Designing a small binder for a DUF305 protein

A lone tyrosine sits near one end of a site formed by a helix and the loop that follows it. The target is a DUF305 domain-containing protein from Pseudomonadota, possibly just one domain of it.

Target sequence: MNMGAMKMAAPAPAPGTDPAALAAERPFLDGNDAAMSTMMAGMAVAPTGDVDKDFVDMMVPHHQGAIDMAKLELRYGTNQKLKYLAQEIIVTQQQEIAAMRLAVGEKLPPSTPSPTGTAD

Starting binder: DKEEEIKLLFELRRIVKDAVRYVSEYQDGEMDKKDVIKKIKKEYKILKEYEKKFPDNEYIKAAIRFVEFLLKEVEQ

Folding the sequences together gives this model.
Amino acid sequence: MNMGAMKMAAPAPAPGTDPAALAAERPFLDGNDAAMSTMMAGMAVAPTGDVDKDFVDMMVPHHQGAIDMAKLELRYGTNQKLKYLAQEIIVTQQQEIAAMRLAVGEKLPPSTPSPTGTAD
Amino acid sequence: DKEEEIKLLFELRRIVKDAVRYVSEYQDGEMDKKDVIKKIKKEYKILKEYEKKFPDNEYIKAAIRFVEFLLKEVEQ
């Protein structure tokens, strides 16, 4: 058991769920579990006394988790409306991560172009 | 400065969310094909103006790619 990055136990399937459908779903479920574990580990930050900094420090990994789950919908899902929403989630939450980091005085990641080309 | 870039990011976010909403309205029969294409192309033109001003900005590039994808999906 990883006590430092608490892993949420997967819920039992609802009664009557098709075992073959669950087996076919496994790659999505495994990816979702990994995304949730990474997100929760990243959100376990020590408070700094600065509400805005603590908000960003927790919301960035939260948004990355949502992005990771949205990527799984794109890979394994079949519902086109959900796929469009998943793509929106990815694009807009990356924008929100950037905006939150800038708002608390952080620099954008090095993979993001800037006028100087030396960001983070 | 960071304040100007934050304003840009909020504007990109509005554009992306509005474009998805236009597609949803089209899929639900609330807007016809010609009108949804026109609305998305208006947003696309705004993105191209931002691209001219900030040619190396990856957030603008990502928004452009997504809006181009939505246009292709509607035009099919």

The 76-residue binder faces the site with its first and third helices. Each design alters the template, meaning the best binder so far. Every structure and outcome here comes from computation, with nothing measured in an assay.

Problem. E5L replaces the binder's first-helix Glu5, which rests against target Leu102. Would the template be predicted to hold on more firmly with this swap?

Solution. Yes, and this design becomes the template. Leu5 only grazes target Leu102 and Leu108, while binder Tyr59 gains loop contacts, including a hydrogen bond to the Pro109 backbone. Removing a charge beside leucines may help the loop settle.

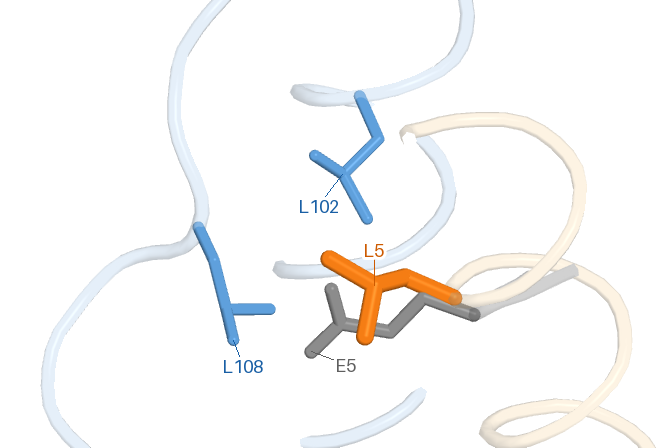
E5L beside target Leu102 and Leu108, with the old side chain gray, the new one orange and target residues blue. These views use one predicted model apiece and draw its polar contacts as dashes; a bond that most other predictions lack is treated as absent in the text.

Problem. E58K reverses the charge of third-helix Glu58, which brushes target Ser111. Would you expect it to help engagement?

Solution. No, predicted engagement is about the same. Lys58 only skims target Pro109 and Ser111, so charge probably matters little here.

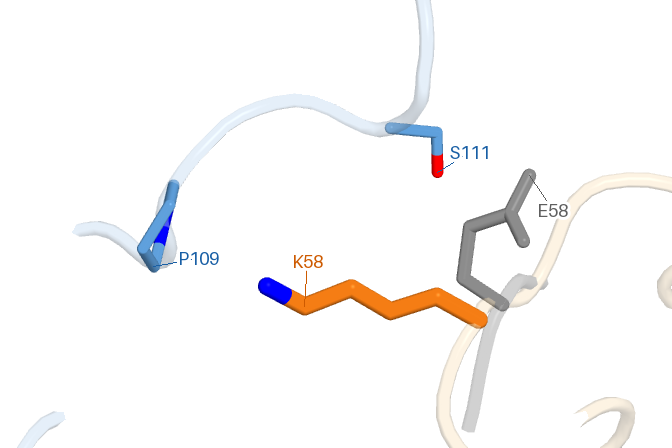
E58K near target Pro109 and Ser111.

Problem. F66Q replaces third-helix Phe66, which lies against target Gln87 and Glu88. Does the design retain less predicted affinity?

Solution. Yes, far less. Gln66 hydrogen-bonds to target Gln87 but leaves Glu88, and binder Tyr59 loses its Pro109 bond. A polar amide seems a poor substitute for hydrophobic bulk.

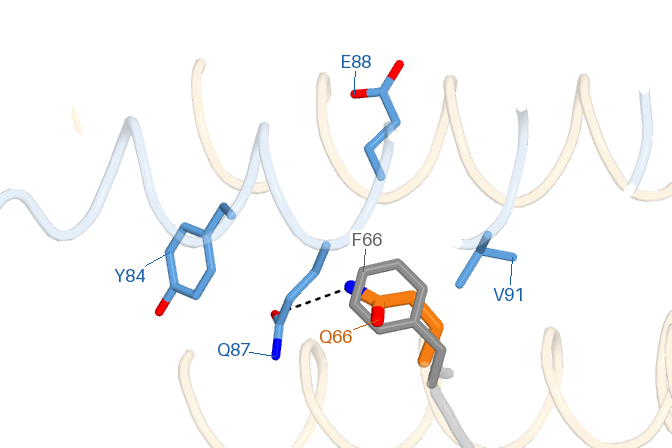
F66Q with target Tyr84, Gln87, Glu88 and Val91.

Problem. I6L and L12K alter the first helix, where Ile6 meets target Leu102 and Ala103, and Leu12 grazes Gln95. Would the modelled hold be firmer?

Solution. No, far weaker, with no reliable placement on the target. Altered shape or a partly buried charge could be responsible.

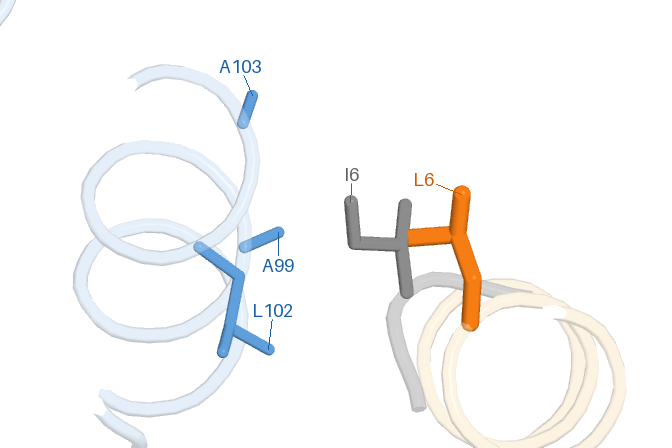
I6L, overlaid on the earlier pose, with target Ala99, Leu102 and Ala103.

Problem. V23I enlarges first-helix Val23, which leans on target Tyr84. Should it help engagement?

Solution. No, the prediction hardly moves. Ile23 meets the same ring, and its extra carbon apparently adds little.

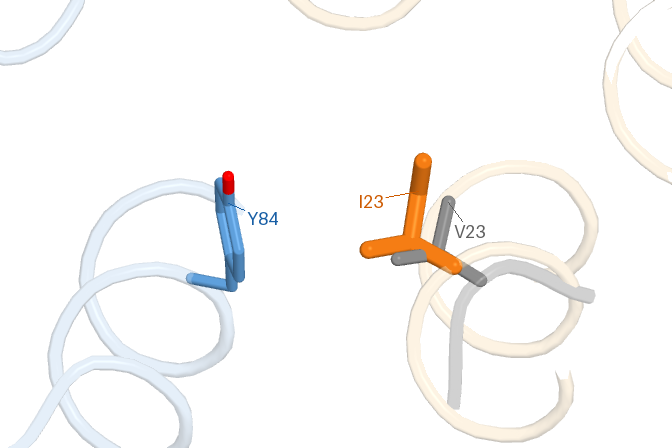
V23I against target Tyr84.

Problem. A62F replaces third-helix Ala62, which just reaches target Ser111. Is predicted affinity lower?

Solution. Yes. Phe62 presses on target Ser111 and Thr112, while binder Phe66 loses contact with Glu88. A rigid ring may fit this polar loop awkwardly.

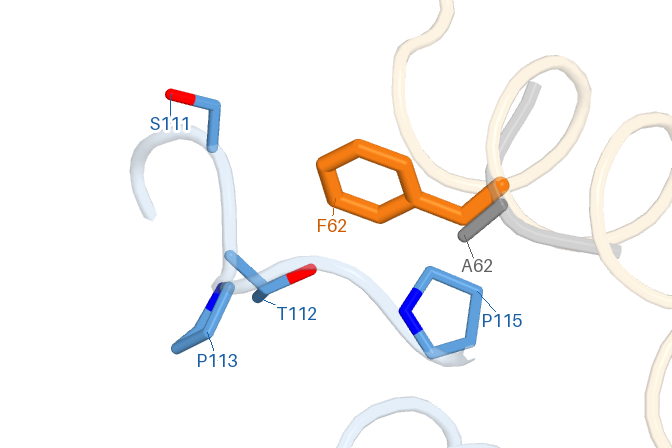
A62F beside target Ser111, Thr112 and Pro113.

Problem. R65F and L70I change the third helix, where Arg65 skims target Pro113 and Ser114, and Leu70 touches Tyr84. Would the predicted grip tighten?

Solution. No, it weakens greatly, and the model cannot settle on a pose. Either losing a polar group by the loop or branching near the helix backbone could be costly.

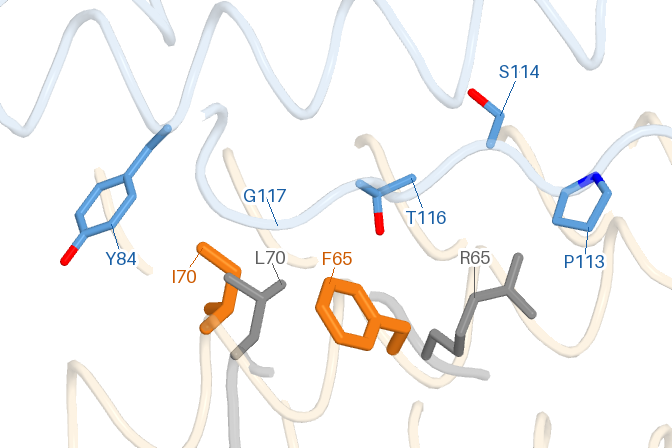
R65F and L70I with target Tyr84, Pro113 and Ser114.

Problem. L9Q replaces first-helix Leu9, which nestles against target Gln95, Ala98 and Ala99. F69H replaces third-helix Phe69, which touches Tyr84, Gln87 and Thr116. Would you expect better engagement?

Solution. No, predicted engagement is far poorer, with no trustworthy pose. Both swaps make hydrophobic contacts more polar, though their effects cannot be separated.

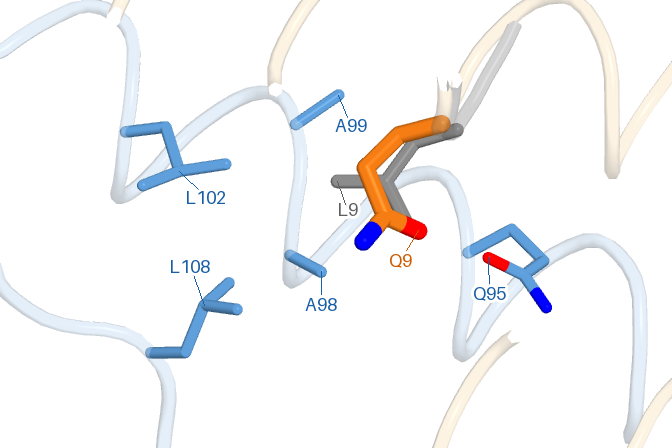
L9Q with target Gln95, Ala98 and Ala99.

Problem. K17L replaces first-helix Lys17, which touches target Thr92 and forms a salt bridge with Glu88. F66M changes the ring lying on Gln87 and Glu88. Does predicted affinity fall?

Solution. Yes, steeply, and no dependable pose emerges. Leucine cannot form the salt bridge, a plausible cause, but methionine may contribute.

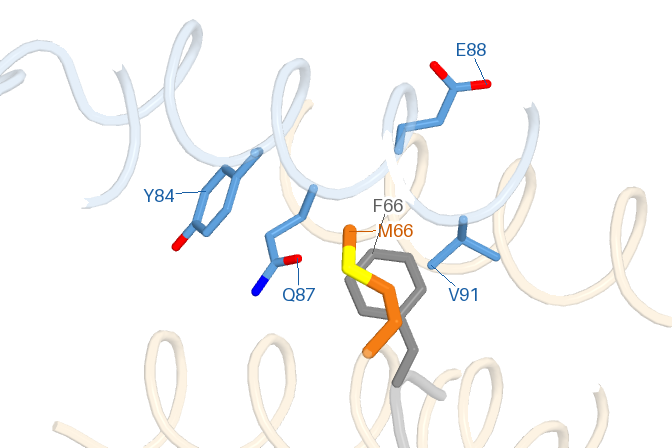
F66M with target Gln87, Glu88 and Val91.

Problem. L9H changes the leucine on target Gln95, Ala98 and Ala99, while E58Q neutralizes the glutamate near Ser111. Would the computed hold be firmer?

Solution. No, much weaker, and the binder's placement is uncertain. Since position 58 tolerated lysine, histidine against the alanines is the likelier cause.

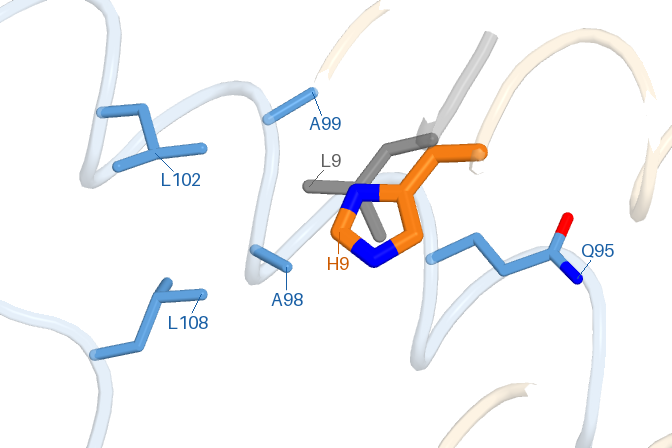
L9H with target Gln95, Ala98 and Ala99.

Problem. A62L enlarges the alanine near target Ser111, and F66M again replaces the ring on Gln87 and Glu88. Should the pair help engagement?

Solution. No, predicted engagement is essentially unchanged. Leu62 reaches target Val91 and Gln94, while Met66 covers Gln87 and Val91. Methionine is thus tolerated here, possibly with help from Leu62.

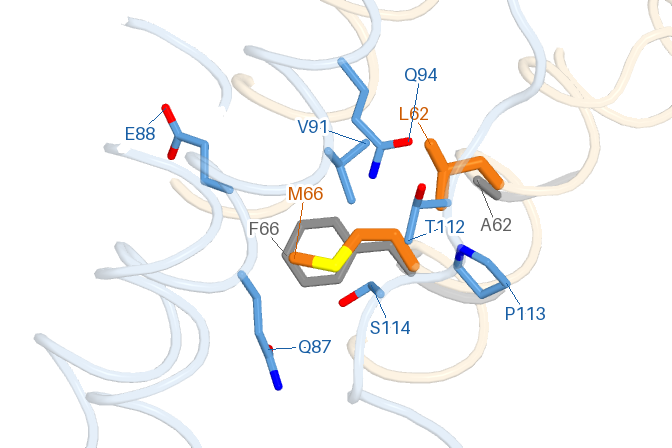
F66M and A62L with target Gln87, Val91 and Gln94.

Problem. K2R and S24L alter opposite ends of the first helix. Lys2 touches target Leu102 and hydrogen-bonds to the Gly105 backbone, while Ser24 has no consistent partner. Is less predicted affinity retained?

Solution. No, it holds more, and both swaps enter the template. Arg2 hydrogen-bonds to the backbone of target Leu102, Gly105 and Glu106, and Leu24 lies against Lys81, Tyr84 and Leu85. Arginine's extra donors, leucine's hydrophobic surface or both could explain the gain.

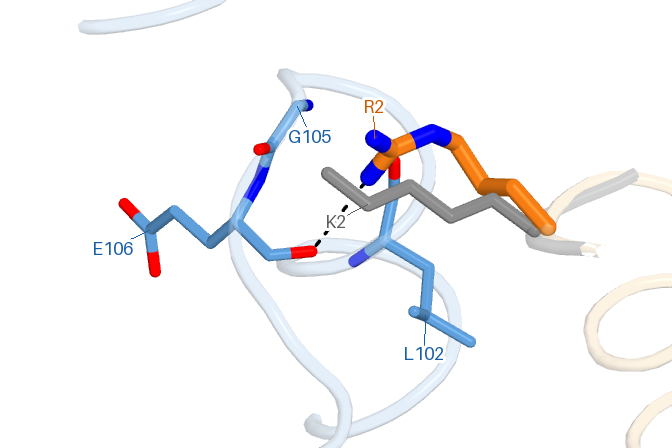
K2R with target Leu102, Gly105 and Glu106.

Problem. K17A shortens the lysine that touches target Thr92 and pairs with Glu88. Would the modelled grip be stronger?

Solution. No, far weaker. Ala17 scarcely reaches Glu88, losing both the salt bridge and the Thr92 contact. Together with the K17L design, this suggests a need for a long, positive side chain.

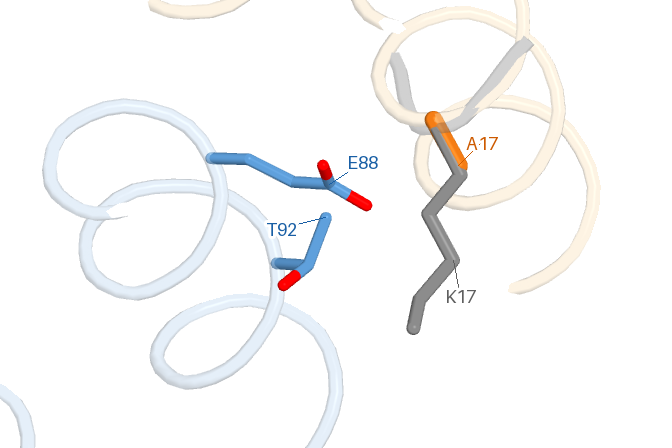
K17A opposite target Glu88 and Thr92.

Problem. Q27T shortens first-helix Gln27, which now rests on target Tyr84. Would you expect it to aid engagement?

Solution. No, the prediction stays about level. Thr27 merely brushes target Lys81, so glutamine's contact probably contributed little.

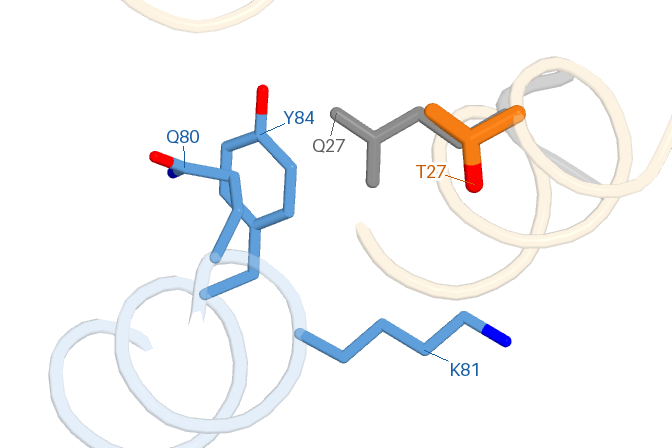
Q27T near target Gln80, Lys81 and Tyr84.

Problem. Y59Q replaces third-helix Tyr59, which touches target Gln95, Ala98, Leu108 and Ser111 and hydrogen-bonds to the backbone of Pro109 and Pro110. Does predicted affinity drop?

Solution. Yes. Gln59 keeps only the Gln95 contact, apparently lacking the size to bridge the target's helix and loop.

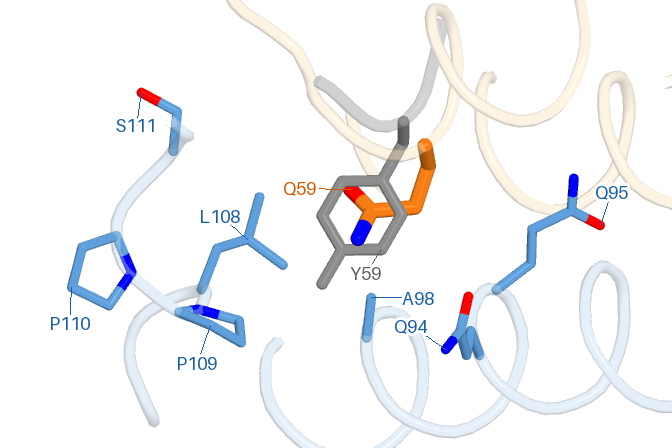
Y59Q with target Gln95, Ala98, Leu108, Pro109 and Pro110.

Problem. L9Y and L70Y replace the leucine on target Gln95, Ala98 and Ala99 and the leucine on Tyr84. Would the predicted hold improve?

Solution. No, it is far weaker. Tyr9 leaves Gln95 and reaches Leu102 and Leu108, Tyr70 adds a hydrogen bond to Gln87, and binder Tyr59 loses its Pro109 bond. Tyr9 may crowd the loop, though neither swap is tested alone.

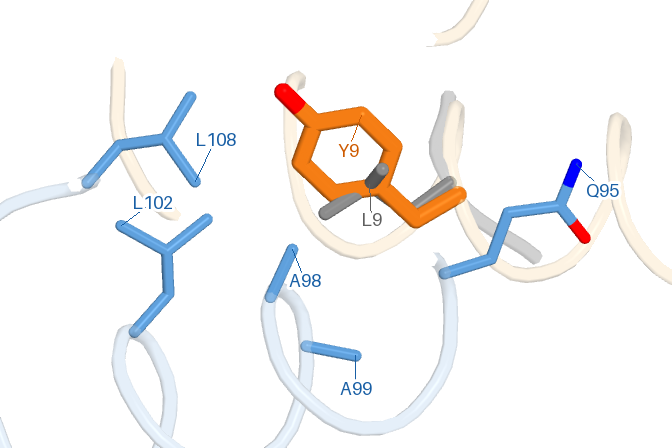
L9Y with target Ala98, Ala99, Leu102 and Leu108.

Problem. Q27M replaces the glutamine on target Tyr84, and A62E replaces an alanine now without a stable contact. Should these help engagement?

Solution. Yes, predicted engagement improves, and both join the template. Met27 spreads across target Gln80, Lys81 and Tyr84. Glu62 touches Pro113 and hydrogen-bonds to Ser114, whose backbone also bonds to binder Arg65. Either the broader packing or the loop bonds could be responsible.

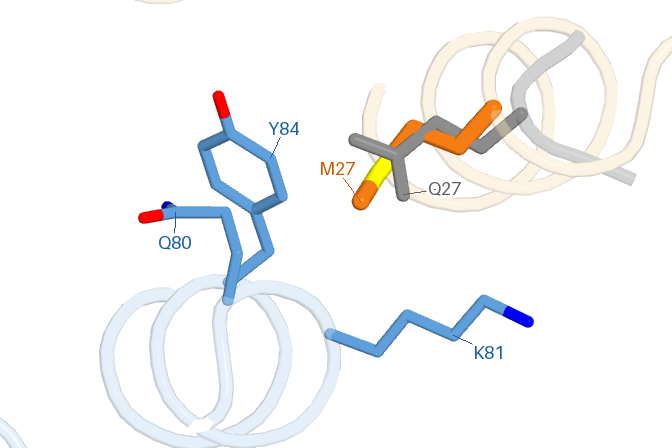
Q27M with target Gln80, Lys81 and Tyr84.

Problem. R2M replaces the arginine now bonded to the backbone of target Leu102 and Glu106, and V23A trims the valine on Tyr84. Is predicted affinity reduced?

Solution. Yes. Met2 touches Leu102 without hydrogen bonding, while Ala23 still meets Tyr84. The lost bonds are a likely cause, but the smaller alanine may share the cost.

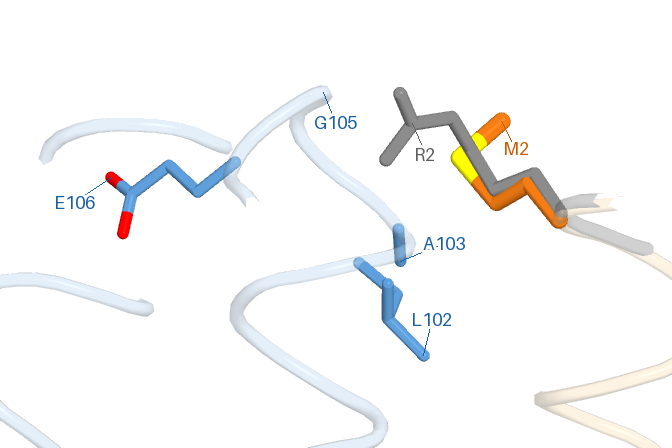
R2M with target Leu102, Gly105 and Glu106.

The best design carries K2R, E5L, S24L, Q27M and A62E. It has a confidently modelled interface and is predicted to bind far better than the starting binder.

Final binder: DREELIKLLFELRRIVKDAVRYVLEYMDGEMDKKDVIKKIKKEYKILKEYEKKFPDNEYIKEAIRFVEFLLKEVEQ

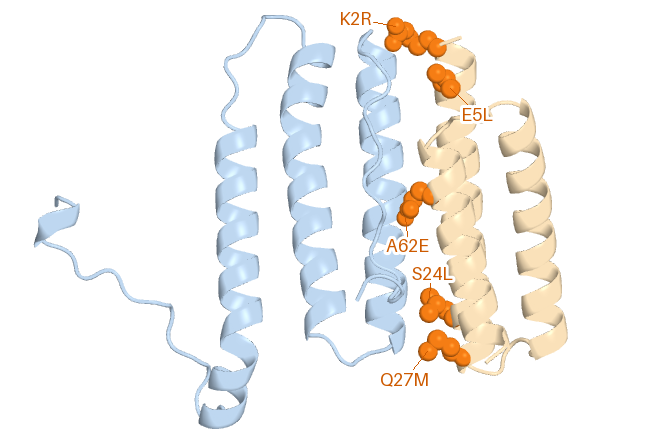
The final complex, with the target pale blue, the binder pale orange and the changed side chains as orange spheres.

Along the target's helix, the predictions favor hydrophobic binder side chains of fitting size: Leu9 on Ala98 and Ala99, Phe66 on Gln87 and Val91, and Val23, Leu24, Met27, Phe69 and Leu70 around Tyr84 and its neighbors. They also favor positive Lys17 opposite target Glu88. Binder Arg13 and Asp28 form untested salt bridges with target Glu96 and Lys81.

Toward the loop, the predictions favor hydrogen bonding from binder Tyr59, Arg2 and Glu62, although the last two arrived alongside other swaps. Leucine is preferred to glutamate at position 5, though it makes no firm contact in the final model. They disfavor shortening Lys17, glutamine at 59 or 66, phenylalanine at 62 and, less certainly, polar or bulky replacements for Leu9.